Reading a nanobody interface on a copper/zinc superoxide dismutase domain

The surface covered by this nanobody is a patch of beta strands and neighboring loops, where hydrophobic side chains lie among several acidic ones. It belongs to a Cytophagales protein containing a superoxide dismutase copper/zinc binding domain. Nothing here is measured: all structures and outcomes are computed predictions.

Target sequence: MIKFIPLITLLLLLVSCKEDTQTPDQPDTTATAYLYGMLSVTDSTYLIGEAPYGQATFSQKDSVVTITIALEHFPPNTIHAVHLHQGGCEMPGMHWNLGEPMTTRFCNETSLGIPWAKPMAGDVGNVSVGYDGSGVFTIKTDLWRLGSQDHRDILGLSIIIHEAYEDFITECDPSHTHNHTHPNAKVACGIITLD

Starting nanobody: QVQLQESGGGLVQPGGSLRLSCAASGFTFSDYRMSWVRQAPGEGREWVSDIGSGSDSAFYADSVKGRFTIARDNVKNTLYLLMDSLKSDDTAVYYCARYSLPGNPRKKSGFHWGQGTQVTVSS

This is the structural model for those sequences.
């Protein structure tokens, strides 16, 4: 008589259905940089205003950071290069490059097959501003972290909107003779701060 | 060649008023966001106010909010700062400044500041 076998077998099958409870929500780490205007004081120092020029928002999930840049109050129909810098907005210093020299290039760094603005880890891309003075730009990368406290951590860095666009594509061309130090004025800045 | 020339500074008693002007030439004035910046004796430069291209947006430092008004006349290519309820802490050289023009892959624009005009608020 099969009086006790069905009950034990049913209990074991119920215990094995815990797969949904073993995939906890991943904590979303977020950061924001509010963007303010930059006025040159010297070749390397800036006065930062309080007029809003938009914001950059950062979201980390599964070791991938998504950045969304929303510009406002820009001149209509313009295009602006964006970089991460080592220093704060008043003294930004060099472009941030994972703590590596400016000569180090990351031209093939796409762990998710997502196009990357190249060649440096802090090269974000170009933001297009429409006729209403606003624009939105978004990308993902696995080169950045939020709160890791290592060389990939972008918290406390500055994000800078530049005057003109940049041709990131040619910077990874081996025949290219220009370097990344070509002048491009800084026009807006924010500090990447944990939410 | 970009030129910015401030005027209208002077000596005034606390609670008094002044109007600063900045005459602009050498660029298309109406295309640029403009700023007032001040520098008190022995101190760093302090941002005071911005006005957007086309004059639809104005922003102020907390220290001057409600007392100062930024304005522009795009026909006369002139930036203004109307200062009311002046305090001794407002004593500074006031500079007119232009932001860089975005979207042109040309050489870095560098400094676009005027020579400044002195405002002295003394009892």
């Amino acid at each position: 008589m099969i009086k006790f076998i069905p009950l034990i077998t049913l209990l074991l099958l119920l215990v094995s259905c815990k797969e949904d409870t073993q995939t906890p929500d991943q904590p979303d780490t977020t950061a924001t940089a509010y963007l303010y205007g930059m006025l040159s004081v010297t070749d390397s120092t800036y006065l930062i205003g309080e007029a809003p020029y938009g914001q950059a928002t950062f979201s980390q999930k599964d070791s991938v950071v998504t950045i969304t840049i929303a510009l406002e109050h820009f001149p209509p129909n313009t295009i602006h290069a964006v970089h991460l810098h080592q220093g704060g907005c008043e003294m930004p210093g060099m472009h941030w490059n994972l703590g590596e020299p400016m000569t180090t290039r990351f031209c093939n760094e796409t762990s998710l097959g997502i196009p990357w603005a190249k060649p440096m880890a802090g090269d974000v891309g170009n933001v297009s501003v429409g006729y209403d003075g606003s624009g939105v730009f978004t990308i993902k990368t696995d080169l950045w972290r939020l709160g890791s406290q290592d060389h990939r951590d972008i918290l406390g860095l500055s994000i800078i909107i530049h005057e003109a666009y940049e041709d990131f594509i040619t910077e990874c061309d081996p025949s290219h003779t220009h370097n990344h130090t070509h002048p491009n004025a800084k026009v807006a800045c924010g500090i990447i701060t944990l939410d | 060649q970009v030129q910015l020339q401030e005027s209208g500074g002077g000596l005034v008693q606390p609670g008094g008023s002044l109007r600063l002007s900045c005459a602009a030439s050498g660029f298309t004035f109406s295309d640029y966001r403009m700023s007032w910046v001040r520098q008190a004796p022995g101190e760093g430069r302090e941002w005071v106010s911005d006005i957007g291209s086309g004059s639809d947006s104005a922003f102020y430092a907390d220290s001057v909010k409600g007392r100062f008004t930024i304005a522009r006349d795009n026909v006369k290519n002139t930036l203004y700062l109307l200062m009311d309820s002046l305090k001794s802490d407002d004593t500074a050289v006031y500079y007119c400044a232009r932001y860089s023009l975005p979207g042109n892959p040309r050489k870095k624009s560098g400094f676009h500041w005027g020579q400044g005009t002195q405002v002295t608020v003394s009892s």

Numbering runs sequentially along each chain, with no antibody scheme, and residues belong to the binder unless marked as the target's. At the start, CDR1 meets target Y53, CDR2 lies against target A51 and P52, and CDR3 reaches target G37, M38, L39 and E163. The framework also takes part, through V37, W47 and W113. Each variant is built on the running best, initially the starting nanobody, and compared with it.

Y99K+N104D alters two CDR3 positions. Y99 rests on target G37, M38 and L39, while N104 has no consistent partner. The pair is predicted to be severely damaging, and the variant cannot be placed reliably on the target. A charged, flexible lysine is probably a poor substitute for a ring on this nonpolar strand, although the added aspartate may contribute.

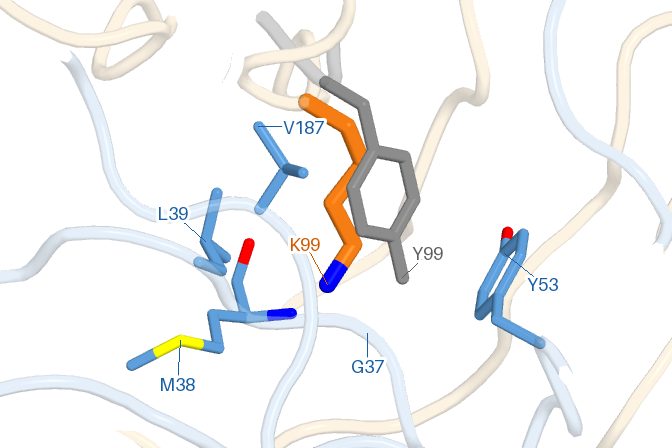
Y99K near target G37, M38 and L39, with the old side chain in gray, the new one in orange and target residues in blue. Only one of the repeated predictions is pictured each time, with dashes for its possible hydrogen bonds; the text goes by what most predictions agree on, which may be fewer bonds.

S100V changes a CDR3 serine that only grazes target E163, A185 and V187. The change is predicted to be damaging. No dependable binding geometry emerges, so we can only infer the cause: valine branches close to the backbone and may crowd the site or distort the loop.

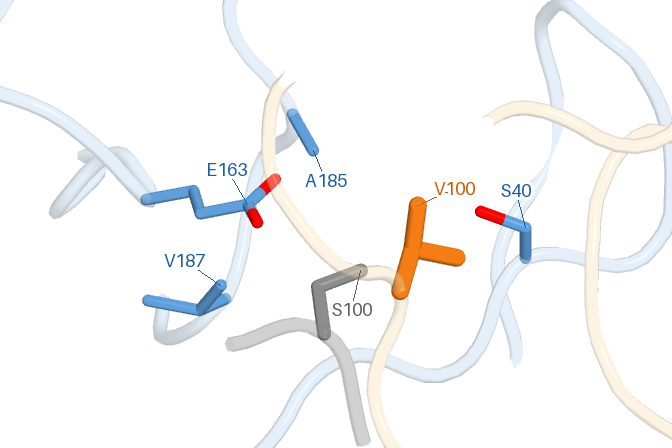
S100V, laid onto the earlier design's pose, beside target E163, A185 and V187.

In D50T+F111M, the CDR2 aspartate sits against target A51, and the CDR3 phenylalanine makes no lasting target contact. Together the changes are predicted to be highly damaging. The nanobody's placement becomes uncertain, leaving no contacts from which to tell which change is responsible.

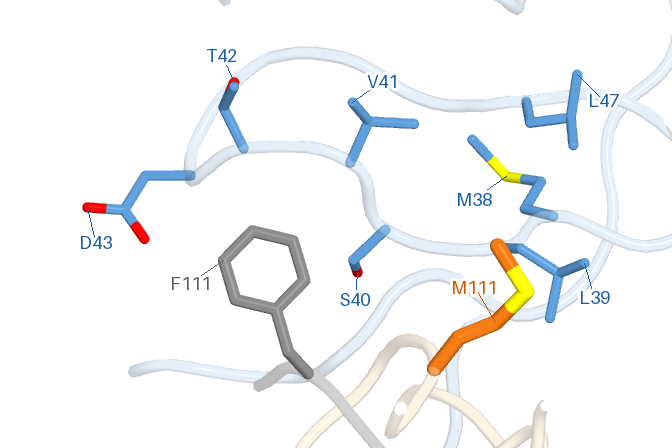
F111M, superimposed on the earlier design's pose, near target L39, S40 and V41.

F59V+P102A replaces a CDR2 ring that covers target A51 and P52, and a CDR3 proline that leans on target E163. This variant is predicted to be very damaging, with no well-defined complex. Valine offers less surface than phenylalanine, and alanine restrains a loop less than proline, so either loss could matter.

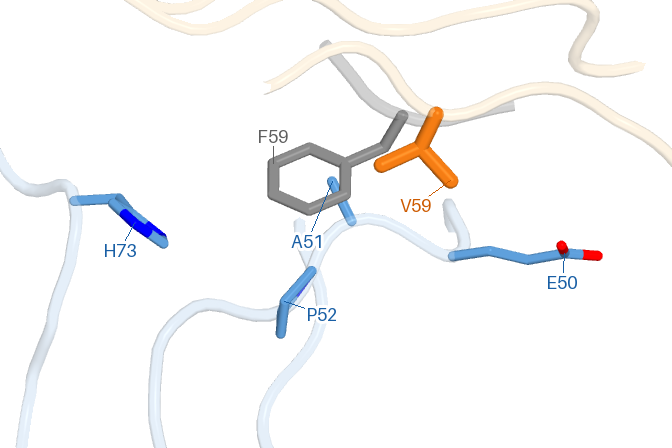
F59V beside target E50, A51, P52 and H73.

F59P+P105T changes the same ring over target A51 and P52, along with a CDR3 proline that has no regular contact. The combination is predicted to be strongly damaging, and the binding mode is unresolved. Proline at 59 removes both the aromatic face and a backbone hydrogen bond donor. The two variants at this position suggest that F59 matters, though neither isolates it.

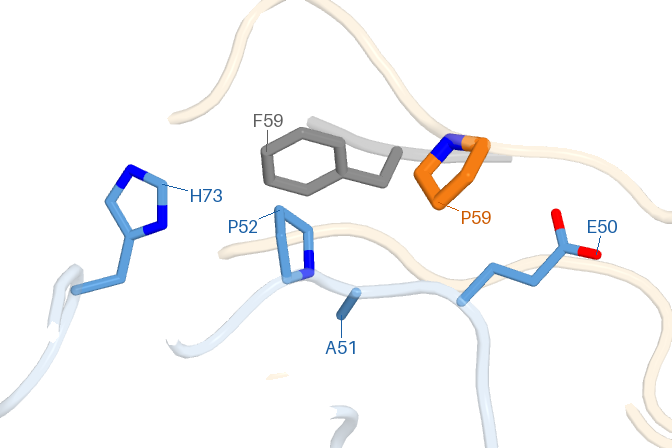
F59P beside target A51, P52 and H73.

G110Y puts a large ring on a CDR3 glycine that has no stable contact with the target. It is predicted to be damaging, and no trustworthy pose results. Lost contacts cannot explain this. The loop may need glycine's backbone freedom, or may lack room for tyrosine.

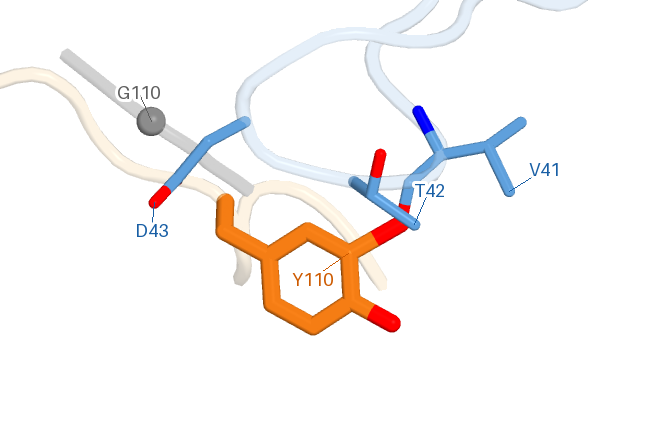
G110Y near target V41, T42 and D43.

R33W+K108M changes the CDR1 arginine that lies against target Y53 and hydrogen bonds to it, plus a CDR3 lysine with no steady partner in this design. The result is predicted to be severely damaging, with the nanobody's position left in doubt. Rigid tryptophan may be unable to copy arginine's reach and polar contact. The pair also removes two positive charges from a binder facing several acidic residues.

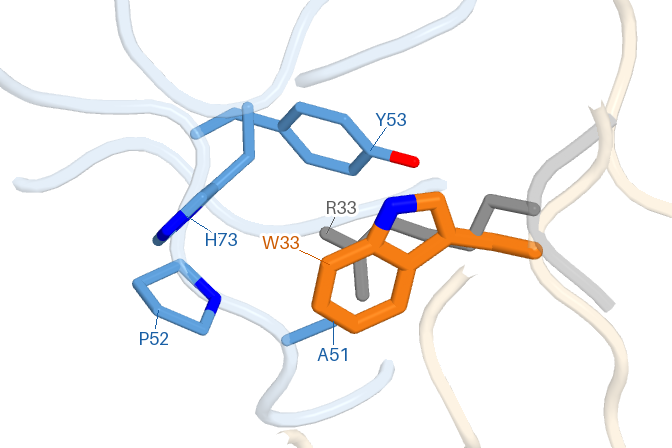
R33W near target A51, P52, Y53 and H73.

G103A adds a methyl group where CDR3 brushes target E163 and A164. This is predicted to be damaging, and the complex is no longer modelled with confidence. Glycine can adopt backbone angles that alanine disfavors, so strain in the loop is a plausible cause.

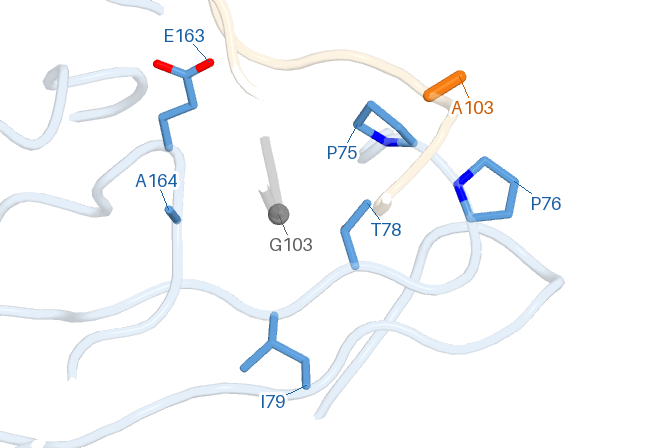
G103A, overlaid on the earlier design's pose, near target P76, E163 and A164.

F111A trims the CDR3 phenylalanine, which has no persistent target contact, to a methyl group. The change is predicted to be advantageous, and this variant becomes the running best. A111 now rests on target L39 and makes a backbone hydrogen bond to target S40, while A97 and W113 also gain contact with target L39. The bulky ring probably kept this part of the binder from settling around the leucine. A smaller side chain can thus bring more of a binder into contact.

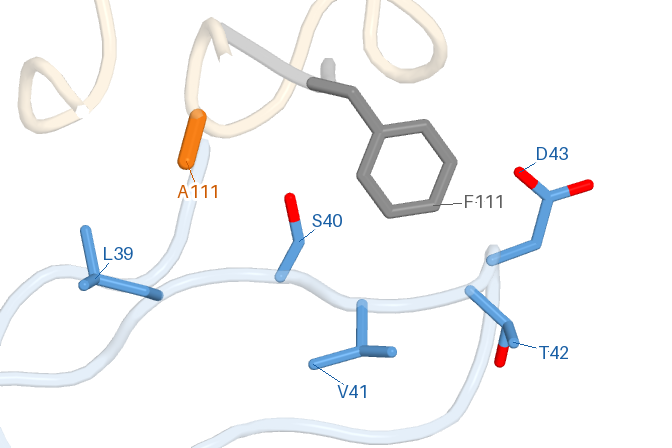
F111A beside target L39, S40 and V41.

With F111A carried forward, S100K+P105Y enlarges two CDR3 residues. S100 lightly touches target E163, A185 and K186, and P105 just reaches target P183. The pair is predicted to be very damaging and yields no reliable pose. Lysine might seem a natural partner for target E163, but a salt bridge needs room and the right geometry, and target K186 is also close. Losing the proline may be harmful as well.

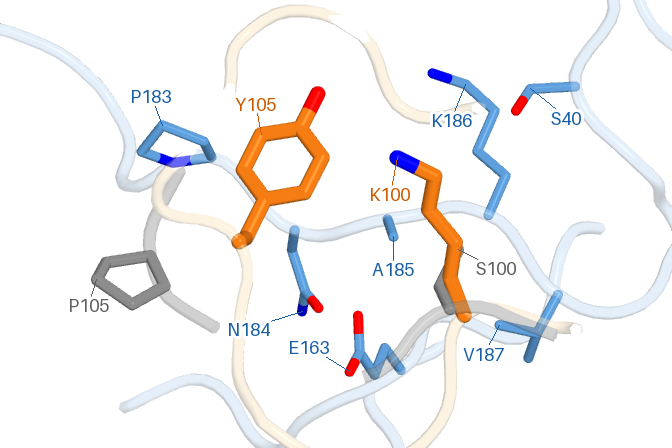
S100K+P105Y near target E163, P183, A185 and K186.

P102R+G110Q replaces the proline lying against target E163 and the glycine that now skims target S40. These changes are predicted to be damaging. R102 stays against target E163 and makes a backbone hydrogen bond to it, but no salt bridge appears. Q110 makes only glancing contact with target S40 and D43, and W47 loses its contact with target A51. That distant loss suggests that the altered CDR3 shifts how the whole nanobody sits.

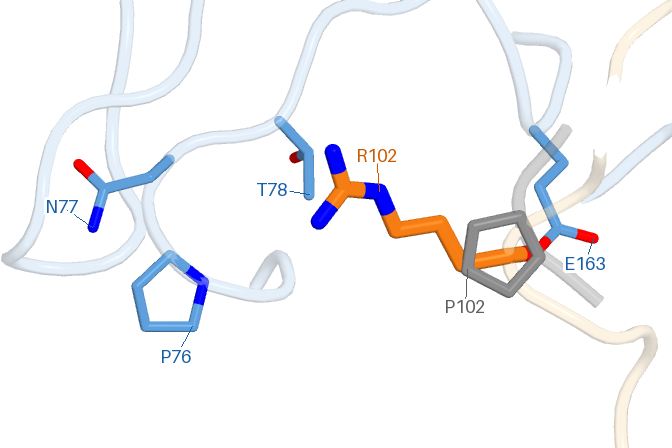
P102R near target P76, N77, T78 and E163.

At the base of CDR3, A97R+R98E changes an alanine that sits on target L39 and an arginine that hardly reaches it. The variant is predicted to be highly damaging, with no credible placement on the target. A long, charged side chain probably fits badly where a methyl group meets leucine, and reversing the charge at 98 could also disturb the loop.

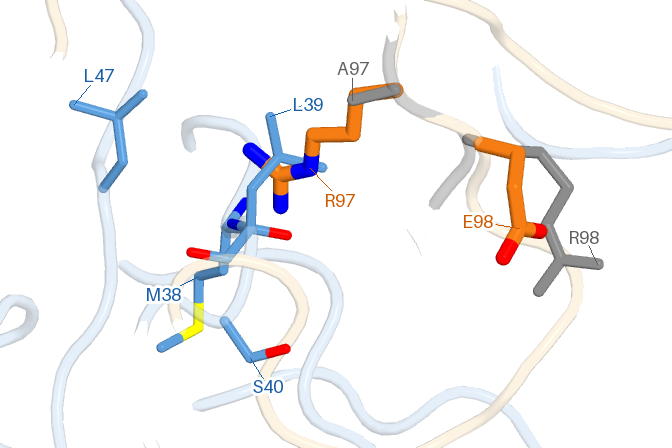
A97R+R98E, laid onto the earlier design's pose, near target M38, L39, S40 and L47.

Y99F+P102S removes the hydroxyl from the ring on target G37, M38 and L39, and replaces the proline against target E163. The pair is predicted to be tolerated, performing about the same, and is not carried forward. F99 keeps the tyrosine's contacts, while S102 only brushes target E163. Unless the two changes offset each other, neither the hydroxyl nor the proline seems essential.

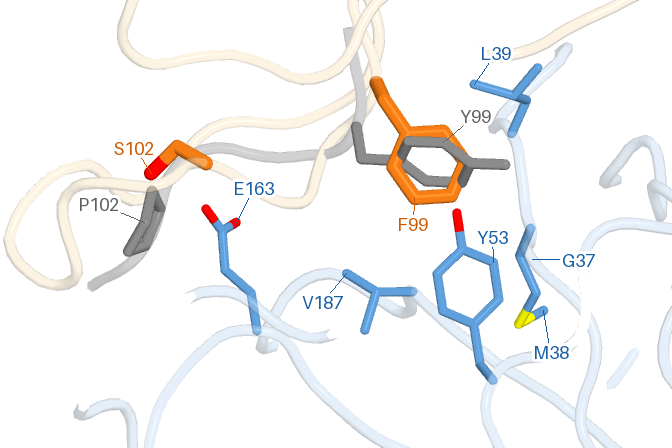
Y99F+P102S with target G37, M38, L39 and E163.

Y99R+P105Y again changes the ring over target G37, M38 and L39, together with the proline at the edge of target P183. This combination is predicted to be severely damaging, and the binding geometry is undetermined. As with lysine, a charge at 99 likely suits the nonpolar patch poorly. However, P105Y also appeared in another damaging pair and may share the blame.

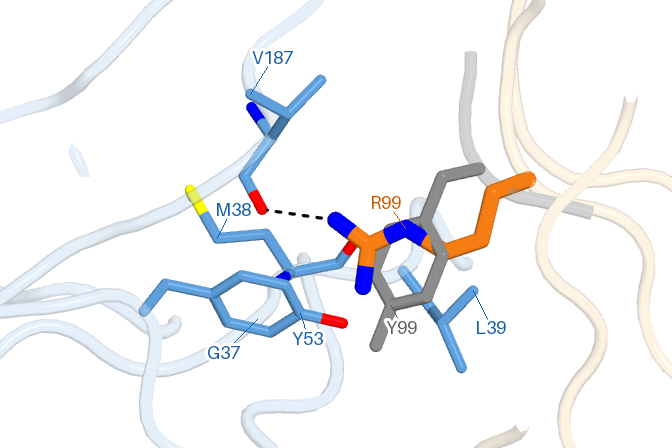
Y99R near target G37, M38, L39 and V187.

G52S+S100A combines a change at a CDR2 glycine lacking any steady contact with one at the serine that grazes target E163, A185 and K186. The variant is predicted to be advantageous, and both changes join F111A in the running best. A100 sits against target E163, whereas S52 still has no regular partner. Alanine may fit a space that is awkward for valine or lysine. The contacts point to position 100, but S52 could help by shaping CDR2, and neither change is tested alone.

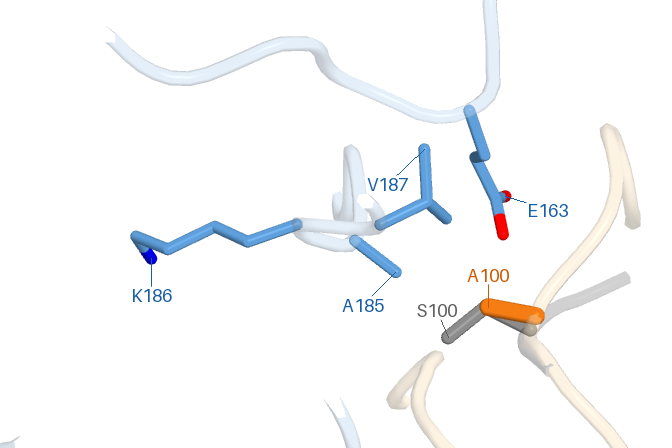
S100A beside target E163, A185, K186 and V187.

Y99L+K108S replaces the ring on target G37, M38 and L39, and a lysine that in the running best forms a salt bridge with target D43. The pair is predicted to be strongly damaging. L99 contacts target V187 instead, and S108 has no lasting partner. In addition, A97 leaves target L39, and L101 loses its backbone hydrogen bond to target E163. CDR3 appears to be unseated, through either change or both.

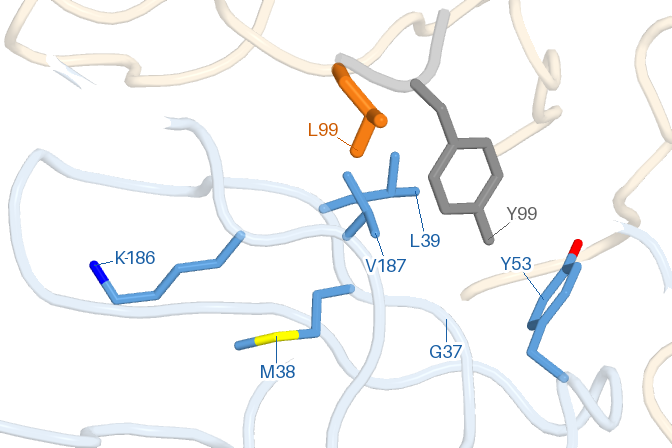
Y99L near target G37, M38, L39 and V187.

Y99I changes only the tyrosine lying across target G37, M38 and L39. On its own, it is predicted to be severely damaging. I99 makes just marginal contact with target M38, L39, E163 and V187, and the backbone hydrogen bond from L101 to target E163 is lost again. Hydrophobicity alone seems insufficient here. Across all the variants at 99, the simplest reading is that a flat aromatic ring both covers the strand and positions the residues that follow it.

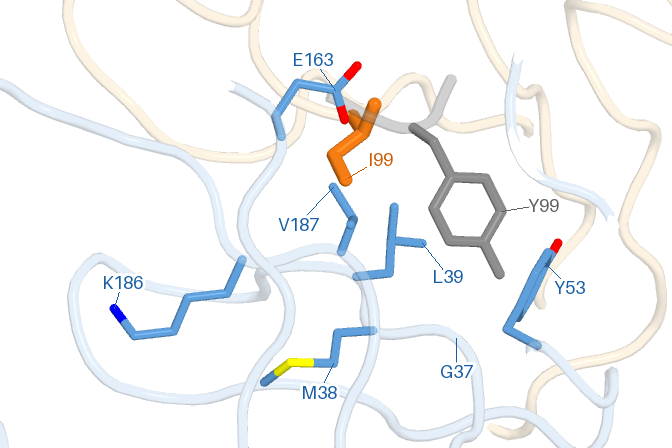
Y99I among target M38, L39, E163 and V187.

A111F restores phenylalanine where alanine touches target L39 and makes a backbone hydrogen bond to target S40. The reversal is predicted to be very damaging. F111 does contact target L39 and S40, and W113 gains contact with that serine, but the hydrogen bond from position 111 disappears and A97 comes off target L39. This supports the inference that a small residue allows a close approach, which the ring's own contacts cannot make up for.

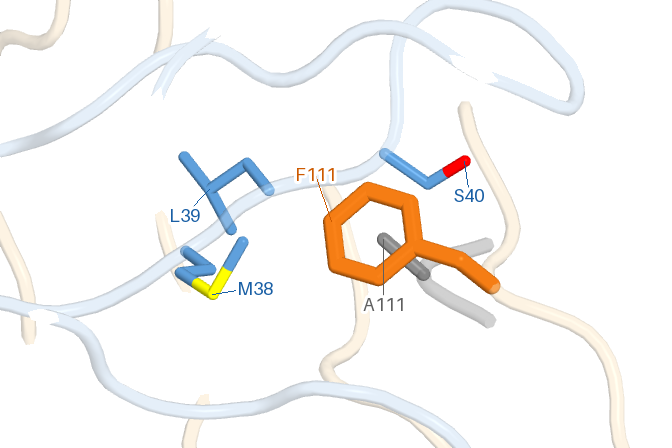
A111F beside target M38, L39 and S40.

The best design overall is G52S+S100A+F111A. It is predicted to be far better than the starting nanobody, and its interface is modelled with moderate confidence.

Final nanobody: QVQLQESGGGLVQPGGSLRLSCAASGFTFSDYRMSWVRQAPGEGREWVSDISSGSDSAFYADSVKGRFTIARDNVKNTLYLLMDSLKSDDTAVYYCARYALPGNPRKKSGAHWGQGTQVTVSS

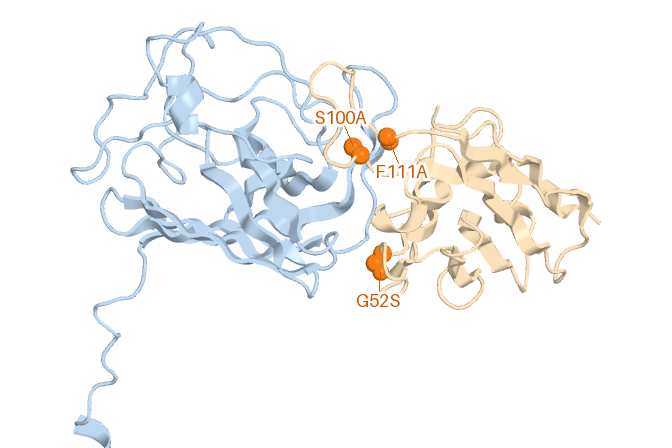
The whole final complex, with the target in pale blue, the binder in pale orange and the side chains changed by G52S+S100A+F111A as orange spheres.

On this target, the predictions favor a binder that fits closely around target L39. That calls for an aromatic ring at 99, tyrosine or apparently phenylalanine, lying over target G37, M38 and L39. Small side chains at 111 and probably 97 meet the same leucine alongside W113, while position 111 makes a backbone hydrogen bond to target S40. At target E163, the favored arrangement is a small residue such as alanine at 100, the backbone hydrogen bond from L101, and proline at 102, where serine also appears acceptable.

Around this center, the favored design keeps R33 and D50 at target Y53, the F59 ring over target A51, P52 and H73, and a positive K108 beside target D43, though these positions are only changed in pairs. Framework V37 and W47 add hydrophobic contact and remain untested. The predictions argue against charged or aliphatic residues at 99, bulk at 97, 100 or 111, and replacing the glycines at 103 and 110. They also give no support to adding a positive charge simply because target E163 is nearby.